# A helical minibinder against a peptidyl-prolyl isomerase

A binder at this site has to meet two kinds of chemistry at once. The target presents nonpolar side chains, which favor burial, beside loops bearing amides, hydroxyls and an acid, which need polar partners when water is displaced. The target is peptidyl-prolyl cis-trans isomerase C from Poriferisphaera corsica, possibly one domain of it, and the binder has 79 residues.

Target sequence: MARAVASHILVSTEAEALELKKEIDAGVSSFADLAKQKSQCPSGRAGGSLGEFGQGDMVPEFDAVVFGDIELGKVSEPVKTQFGYHLLIVEKRIG

Starting binder: SERELRERRDRLRRLLKKIEFERDQYDYIQEQYEELRRKIESGEGSKEDERELRRMEETLRAGREVIEELVREAERVAQ

Here is the predicted structure of the unmutated complex.
């Protein structure tokens, strides 16, 4: 049964998500630092950590990214949910 | 049977994790909503800020409904 360790940043708009992704990809800021600075959600205070989870534990949009073929440590494209736009980063996949 | 108990336990675990995730996201939007509301109440809000506040109210209402339904489902599974 597939599991993963990942983190996320939630922001209100796609433009905000893309700007943060650009900063991370360029090495200007770390994912964890931007989660603390820009995301005010409780997980943002821990660098956006979602901990370990399996398929189906989160929203389906996350499964497509986290259990897909994105390279570990690479920041995803923005992912839309009912709460806004997320950036995801996968630290490892288990099993 | 052992299989049925294991399946119920696994289903409950997935529901509880989903509830935790939805609550975490809800709290994020609630904090942003309260910050924007304070800006508007202080007289510093634009018309765009007021429209955004109303969008956030709808998002929060929808989020509450999703969380409530997941909680009811978890209660049914736990019986």
């Amino acid at each position: 049964m597939a599991r993963a360790v990942a983190s996320h940043i939630l922001v209100s708009t796609e433009a905000e998500a893309l700007e943060l992704k650009k900063e991370i990809d360029a090495g200007v800021s770390s994912f964890a630092d931007l989660a603390k600075q820009k995301s005010q959600c409780p997980s943002g205070r821990a660098g956006g950590s979602l901990g370990e989870f399996g398929q189906g534990d989160m929203v389906p949009e996350f499964d497509a990214v986290v259990f897909g073929d994105i390279e570990l440590g690479k920041v995803s494209e923005p992912v839309k949910t009912q709460f806004g736009y997320h950036l995801l980063i996968v630290e490892k996949r288990i099993g | 049977s052992e299989r049925e108990l294991r399946e119920r336990r696994d289903r409950l675990r997935r529901l509880l994790k989903k509830i935790e995730f939805e609550r975490d996201q809800y709290d994020y939007i609630q904090e942003q909503y309260e910050e924007l509301r304070r800006k508007i109440e202080s007289g510093e809000g634009s018309k765009e800020d007021e429209r955004e506040l109303r969008r956030m109210e709808e998002t929060l209402r929808a989020g509450r409904e999703v969380i409530e339904e997941l909680v009811r489902e978890a209660e049914r599974v736990a019986q």

All structures here are predicted, and each outcome comes from comparing modelled interfaces rather than from measurement. A script chooses the swaps, always in the binder, and applies them to the running best.

At the start, helix 1 supplies most of the contacts. Its F21 lies against target L50, M58, V59 and F62, while Y28 rests on target L10 and the S39 to C41 stretch. Binder Q25 and I29 meet target F83, as does T59 from helix 2.

## The middle of helix 1

Design 1 makes the swap E22->Q and ranks far higher than the start. The glutamate hydrogen bonds to target Q82; the glutamine keeps that bond and also leans on target F83. Binder Y28 trades target L10 for P42. Since the two side chains have nearly the same shape, the likely benefit is the removal of a charge beside an aromatic ring. This becomes the running best.

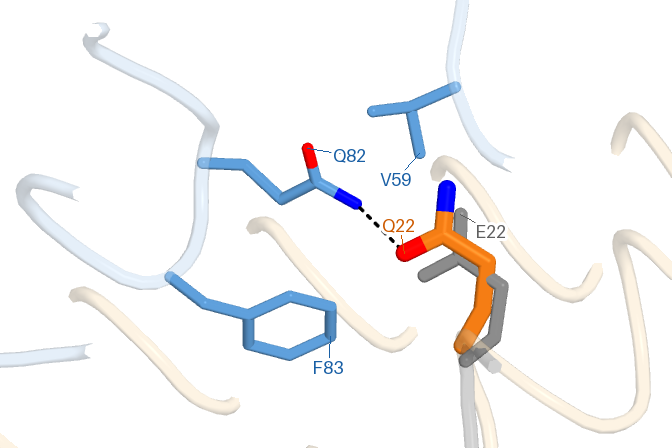
E22->Q beside target V59, Q82 and F83, with the old side chain in gray, the new one in orange and target residues in blue. These views use one predicted model apiece and draw its polar contacts as dashes; only those that persist from model to model count as bonds in the text.

Design 2 combines Q22->G + D24->A + Q25->M, and the predicted effect is strongly negative. In the running best, Q22 engages target Q82 and F83, D24 grazes target P42, and Q25 lies on target L10, C41 and F83. The variant cannot be placed reliably, so there are no new contacts to compare and no single swap to blame. It is dropped.

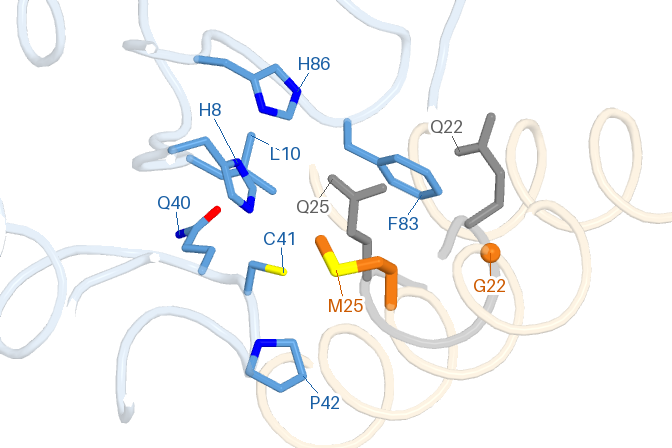
Q25->M and Q22->G, laid onto the earlier pose, near target L10, C41 and F83.

Design 3, Q25->K + E52->K + R55->K, ranks far lower and is discarded. Beforehand, E52 on helix 2 hydrogen bonds to target S12, and R55 brushes target S12 and T13. The model finds no dependable arrangement for the variant. Putting a charge at 25, among target L10, C41 and F83, could be costly, but so could reversing the charge at 52.

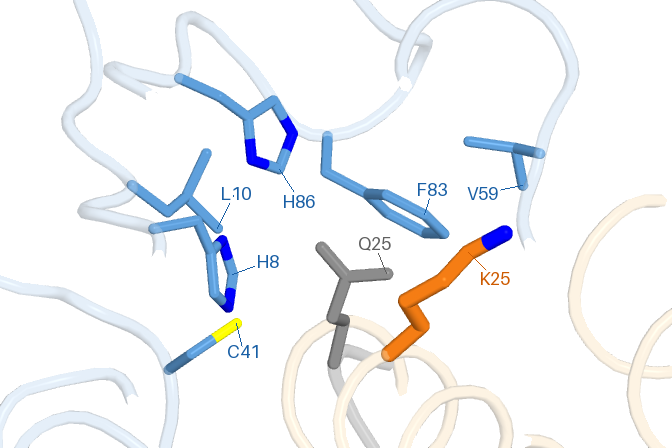
Q25->K among target H8, L10, C41 and F83.

## The G56 and Q40 loops

With K18->Q + D24->A, design 4 is predicted to boost binding. K18 offers only a backbone hydrogen bond to target D57. Q18 retains it, adds one to the backbone of target G56 and nestles against G56 and M58, while binder K17 gains a salt bridge with target D57. A24 sits on target P42, which the aspartate only skims. An amide suits exposed backbone and a methyl suits a proline ring, so either swap may contribute. Both are carried forward.

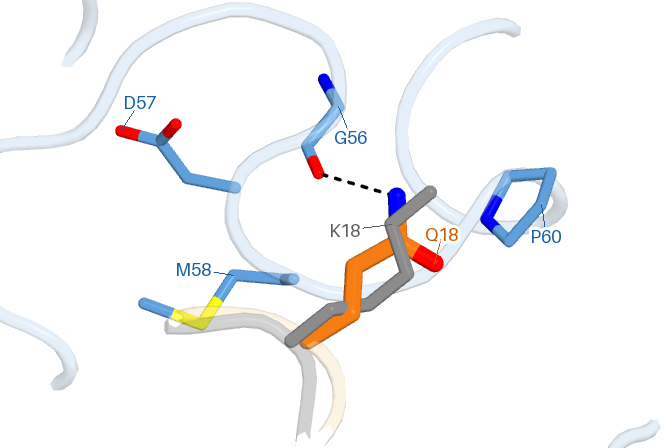
K18->Q next to target G56, D57 and M58.

Design 5 brings I29->Q + A62->G + V66->L and ranks better. Like the isoleucine, Q29 touches target F83, but it also hydrogen bonds to that residue's backbone and reaches target Q40. On helix 2, position 62 still only skirts target Q82, position 66 still rests on it, and T59 gains a backbone hydrogen bond to it. Binder Q22 loses its bond to target Q82, and Q18 its packing against target G56. The new polar link at 29 is a plausible source of the gain, though it is not isolated here. All three swaps stay.

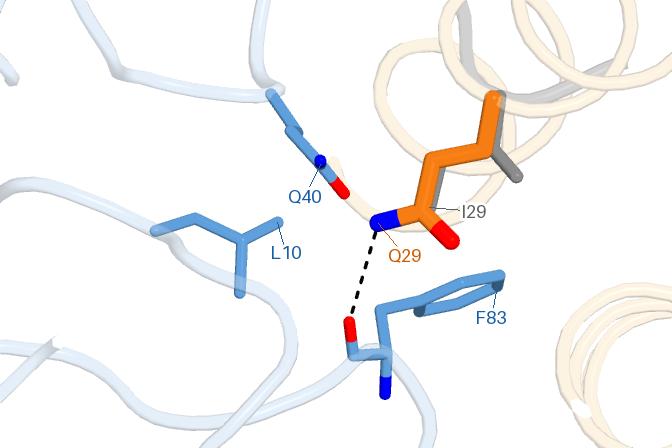
I29->Q with target L10, Q40 and F83.

## Around target F83 and the flanking loops

Design 6 tries Q22->V + A24->T + Y26->I, which is predicted to diminish binding sharply. V22 still meets target F83, but T24 has less hold on target P42 than alanine does, and I26 scarcely reaches the F83 ring that the tyrosine lies against. Binder F21 loses target L50 and F62, and Q29 loses target Q40, despite new hydrogen bonds from Q25 and E52. All three incoming residues branch close to the backbone and may shift how the helix sits. None is kept.

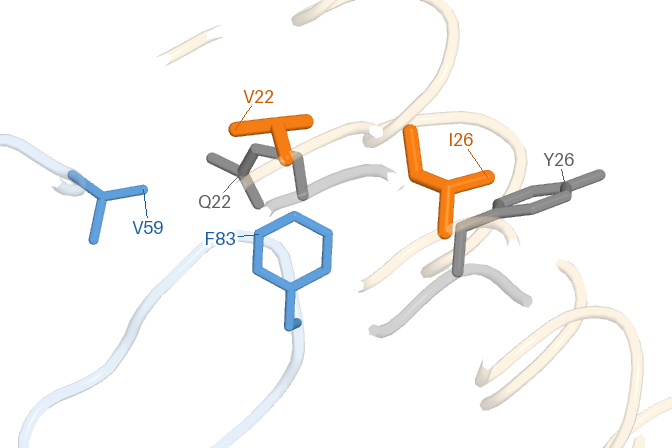
Q22->V and Y26->I near target V59 and F83.

For design 7, R13->D + E52->L, the predicted effect is negative. Binder R13 forms a salt bridge with target D57, and E52 lightly touches target S12; neither replacement holds a lasting contact. Exchanging an ion pair for two nearby acids is the likelier cost, though the leucine may share it. The running best stands.

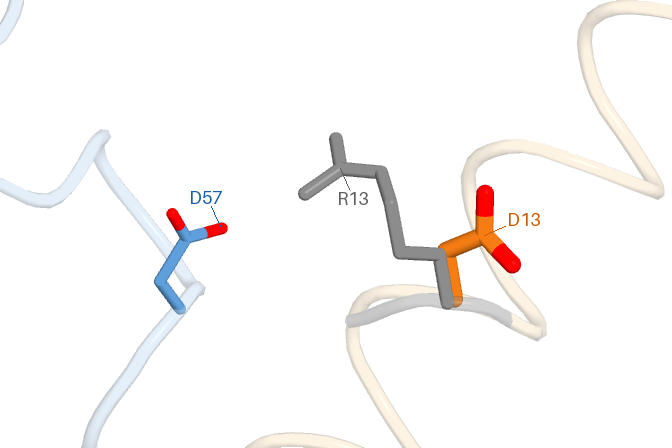
R13->D near target D57.

Design 8, Q22->G + Q25->M + T59->I, ranks higher. M25 occupies the glutamine's place against target L10, C41 and F83, a largely nonpolar patch that should suit a flexible thioether. I59 gives up the backbone hydrogen bond to target Q82, keeps F83 and adds S12. Binder G22 hardly reaches target F83, and Y26 and Q29 stop packing against it. Meanwhile Q29 gains a hydrogen bond to target Q40, Q32 comes to rest on Q40, and E52 bonds to target S12.

These swaps join the running best, which now holds all three substitutions from design 2. Their effect evidently depends on the rest of the binder, which here differs at 18, 29, 59, 62 and 66.

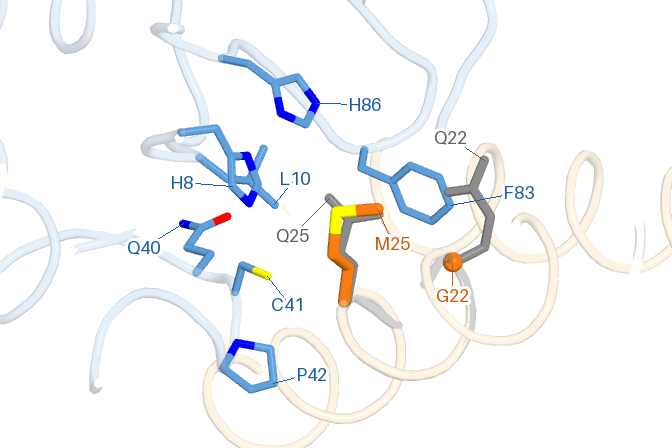
Q25->M and Q22->G with target L10, Q40, C41 and F83.

Design 9 changes only Q29->M and ranks far worse. Methionine still lies against target Q40, but cannot reproduce the amide's hydrogen bonds to Q40 and the backbone of target F83. Binder Q32 also loses target Q40, I59 loses S12, and L66 loses F83. The glutamine appears to tie two target loops together and steady its neighbors, and it is retained.

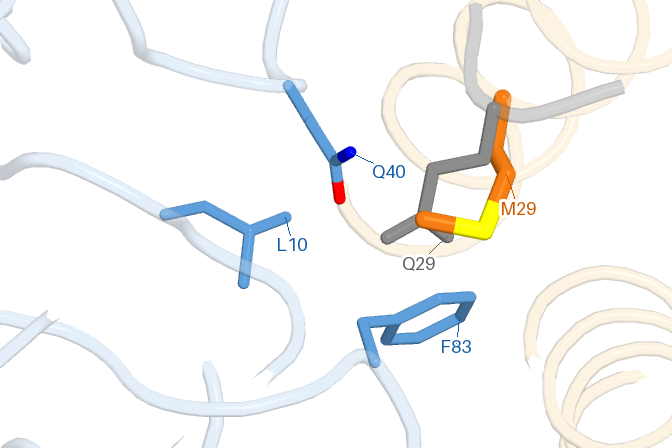
Q29->M beside target L10, Q40 and F83.

In design 10, R55->H is predicted to be harmful. The arginine rests on target T13. Histidine keeps that contact, adds target S12 and hydrogen bonds to its backbone, so the contacts do not explain the loss. R55 stays.

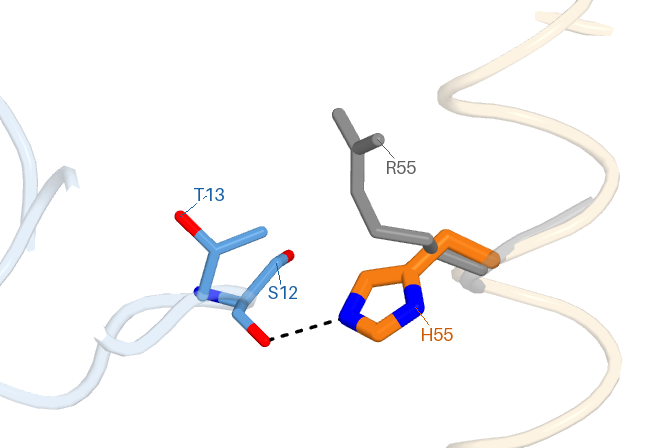
R55->H against target S12 and T13.

Design 11 applies R14->Y + A24->I + I59->F and ranks much lower. The outgoing residues touch target G56, P42, and S12 with F83, respectively. No trustworthy complex emerges for the variant. Larger side chains at 24 or 59 might hold the helices off the surface, but the swaps cannot be separated, and all are dropped.

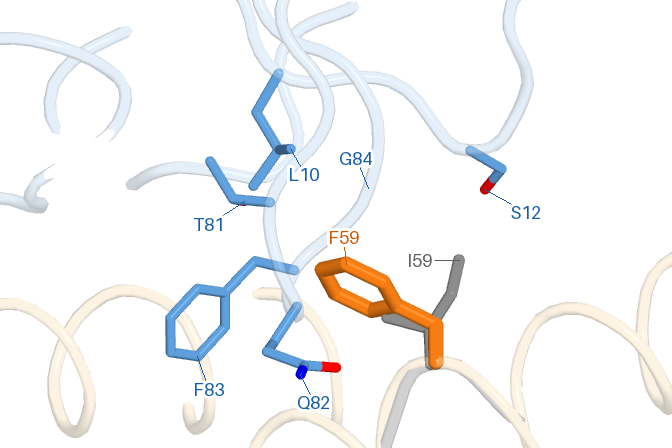
I59->F, laid onto the earlier pose, near target S12, Q82 and F83.

## Helix 1 along the L10 and Q40 face

Design 12, Q32->K, is predicted to be harmless, with no clear gain. The glutamine lies against target Q40, whereas the lysine finds no steady partner, and binder Y28 picks up target R45. The contact at 32 seems dispensable, but the running best is unchanged.

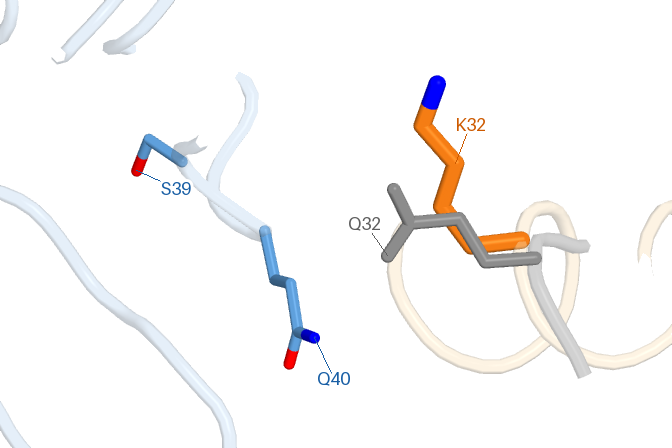
Q32->K near target S39 and Q40.

Design 13 makes the swap G22->E, and the predicted effect is strongly negative. Glycine is only just in reach of target F83, and with glutamate the binder has no reliable placement. Together with design 1, this suggests that an acid is poorly accommodated here, since the similarly sized glutamine is tolerated in earlier designs. G22 remains.

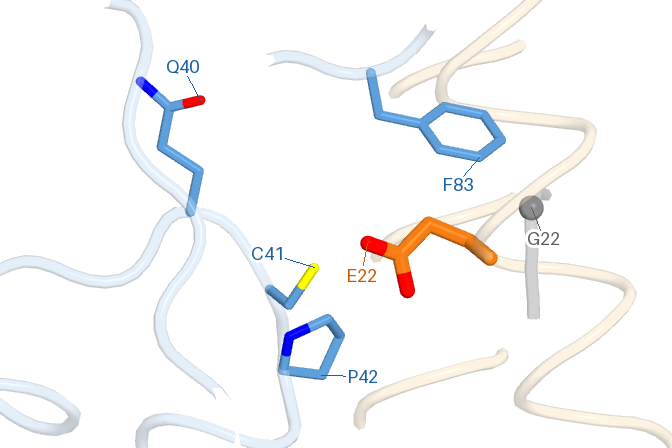
G22->E with target Q40, C41, P42 and F83.

Design 14 pairs G22->I + Y28->L and ranks far lower. The tyrosine covers target Q40, C41 and P42, while the variant's position is too uncertain to interpret. Losing that broad ring could matter, as could a branched residue beside target F83, which design 6 also has. Neither swap is adopted.

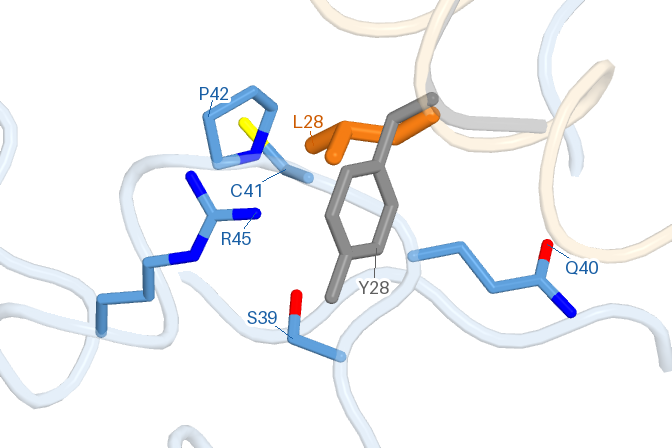
Y28->L, laid onto the earlier pose, over target Q40, C41 and P42.

Design 15, M25->F, is predicted to diminish binding. The ring keeps methionine's contacts with target L10, C41 and F83 and adds H8. However, binder F21 loses target L50 and F62, and K17 loses its salt bridge with target D57. New contacts from F21 to target D57, Y28 to R45 and E52 to Q40 apparently do not compensate. The rigid ring probably nudges F21, one helical turn away, out of its seat. Methionine stays.

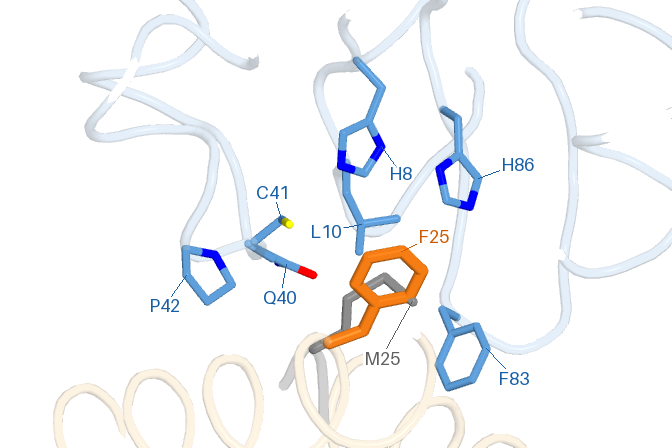
M25->F among target H8, L10, C41 and F83.

## The D57 loop and the Q82 edge

Design 16, K17->F + Q18->M, ranks far worse and is set aside. The model cannot settle on a bound arrangement. The swaps remove both the side chain that pairs with target D57 and the amide that bonds to the backbone of target G56, which suggests that this loop needs polar partners, without showing which matters more.

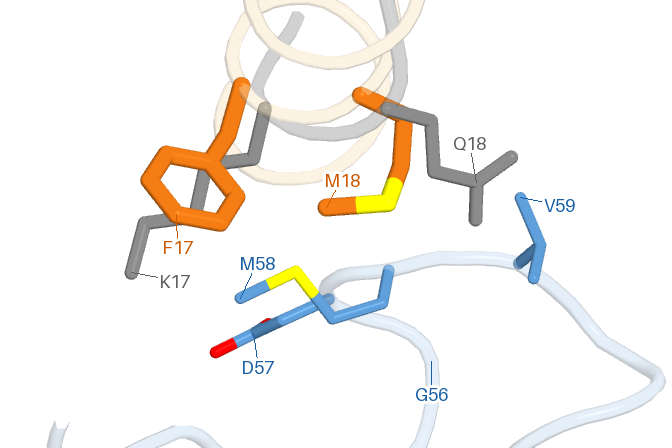
Q18->M and K17->F, laid onto the earlier pose, by target G56, D57 and M58.

With G63->A, design 17 ranks about level. Glycine on helix 2 grazes target Q82 and F83; the added methyl settles against F83, and binder E52 gains a hydrogen bond to target Q40. There seems to be room for alanine but little to gain, and G63 is kept.

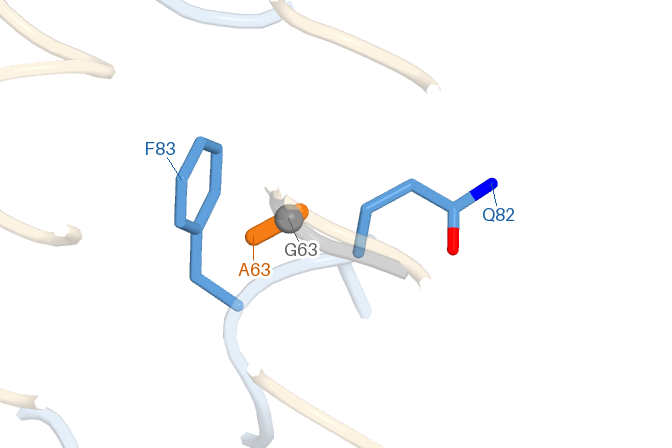
G63->A beside target Q82 and F83.

Design 18 combines Q18->R + G22->E, with a strongly negative predicted effect and no credible placement. Arginine replaces the amide that engages target G56 and M58, but glutamate at 22 does similar damage alone in design 13. All this shows about R18 is that it does not rescue the acid. Both swaps are dropped.

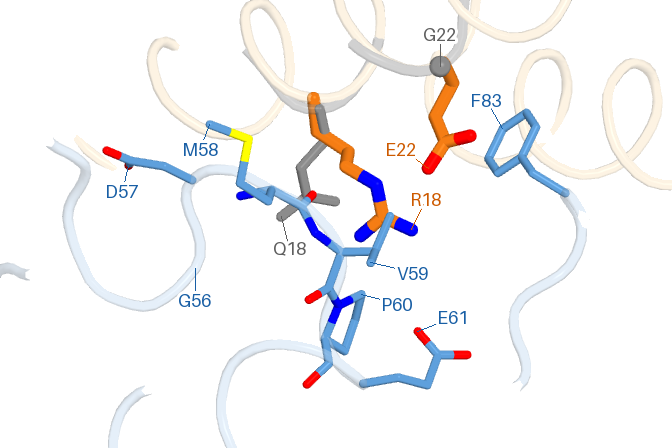
Q18->R and G22->E, laid onto the earlier pose, near target G56, D57, M58 and F83.

Design 19, R14->L, leaves the ranking essentially unchanged. Arginine rests on target G56, while leucine only brushes target Q55, G56 and D57. The charge at 14 appears unimportant, and the swap is not carried forward.

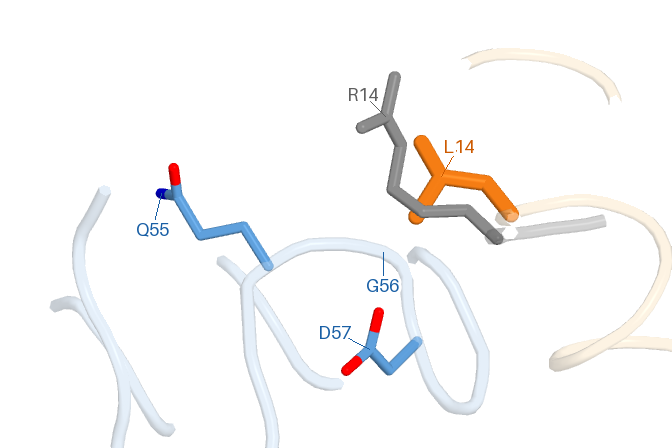
R14->L near target Q55, G56 and D57.

## The assembled interface

The overall best is design 8, which ranks far higher than the start and has a confidently predicted interface. It carries K18->Q + E22->G + D24->A + Q25->M + I29->Q + T59->I + A62->G + V66->L.

Final binder: SERELRERRDRLRRLLKQIEFGRAMYDYQQEQYEELRRKIESGEGSKEDERELRRMEEILRGGRELIEELVREAERVAQ

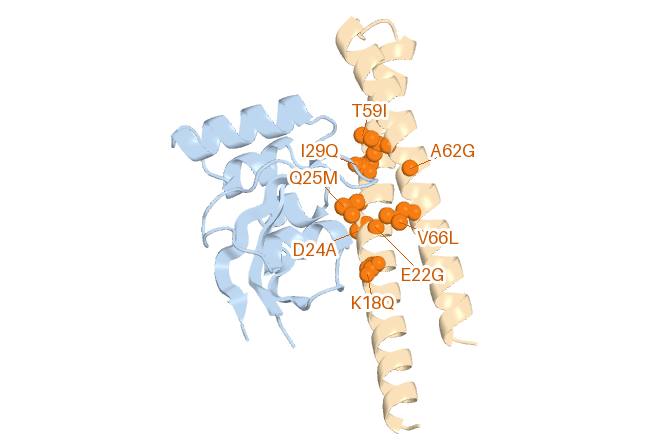
The final complex, with the target in pale blue, the binder in pale orange and side chains that differ from the start as orange spheres.

The predictions favor a nonpolar center on helix 1. Binder F21, never itself swapped, lies against target H8, L50, M58, V59 and F62, and both designs that pull it from L50 and F62 rank lower. Position 25 does better with flexible methionine than with phenylalanine. Alanine at 24 and tyrosine at 28 cover target P42 and its neighbors, though neither is tested alone.

On either side, the predictions favor polar partners for the target's loops. The clearest is glutamine at binder 29, bonding to target Q40 and the F83 backbone. Swaps made in groups also support glutamine at 18 for the backbone of target G56, and basic residues at 13 and 17 near target D57. On helix 2, I59, L66 and I67 gather around target F83, E52 bonds to target S12, and arginine is preferred to histidine at 55. Binder positions 14, 32 and 63 tolerate the single swaps tried.

The predictions argue most clearly against glutamate at 22 and the loss of the amide at 29, and more tentatively against branched side chains at 22 and 24. They favor added bulk only where it leaves F21 seated and the hydrogen bonds from Q29 intact.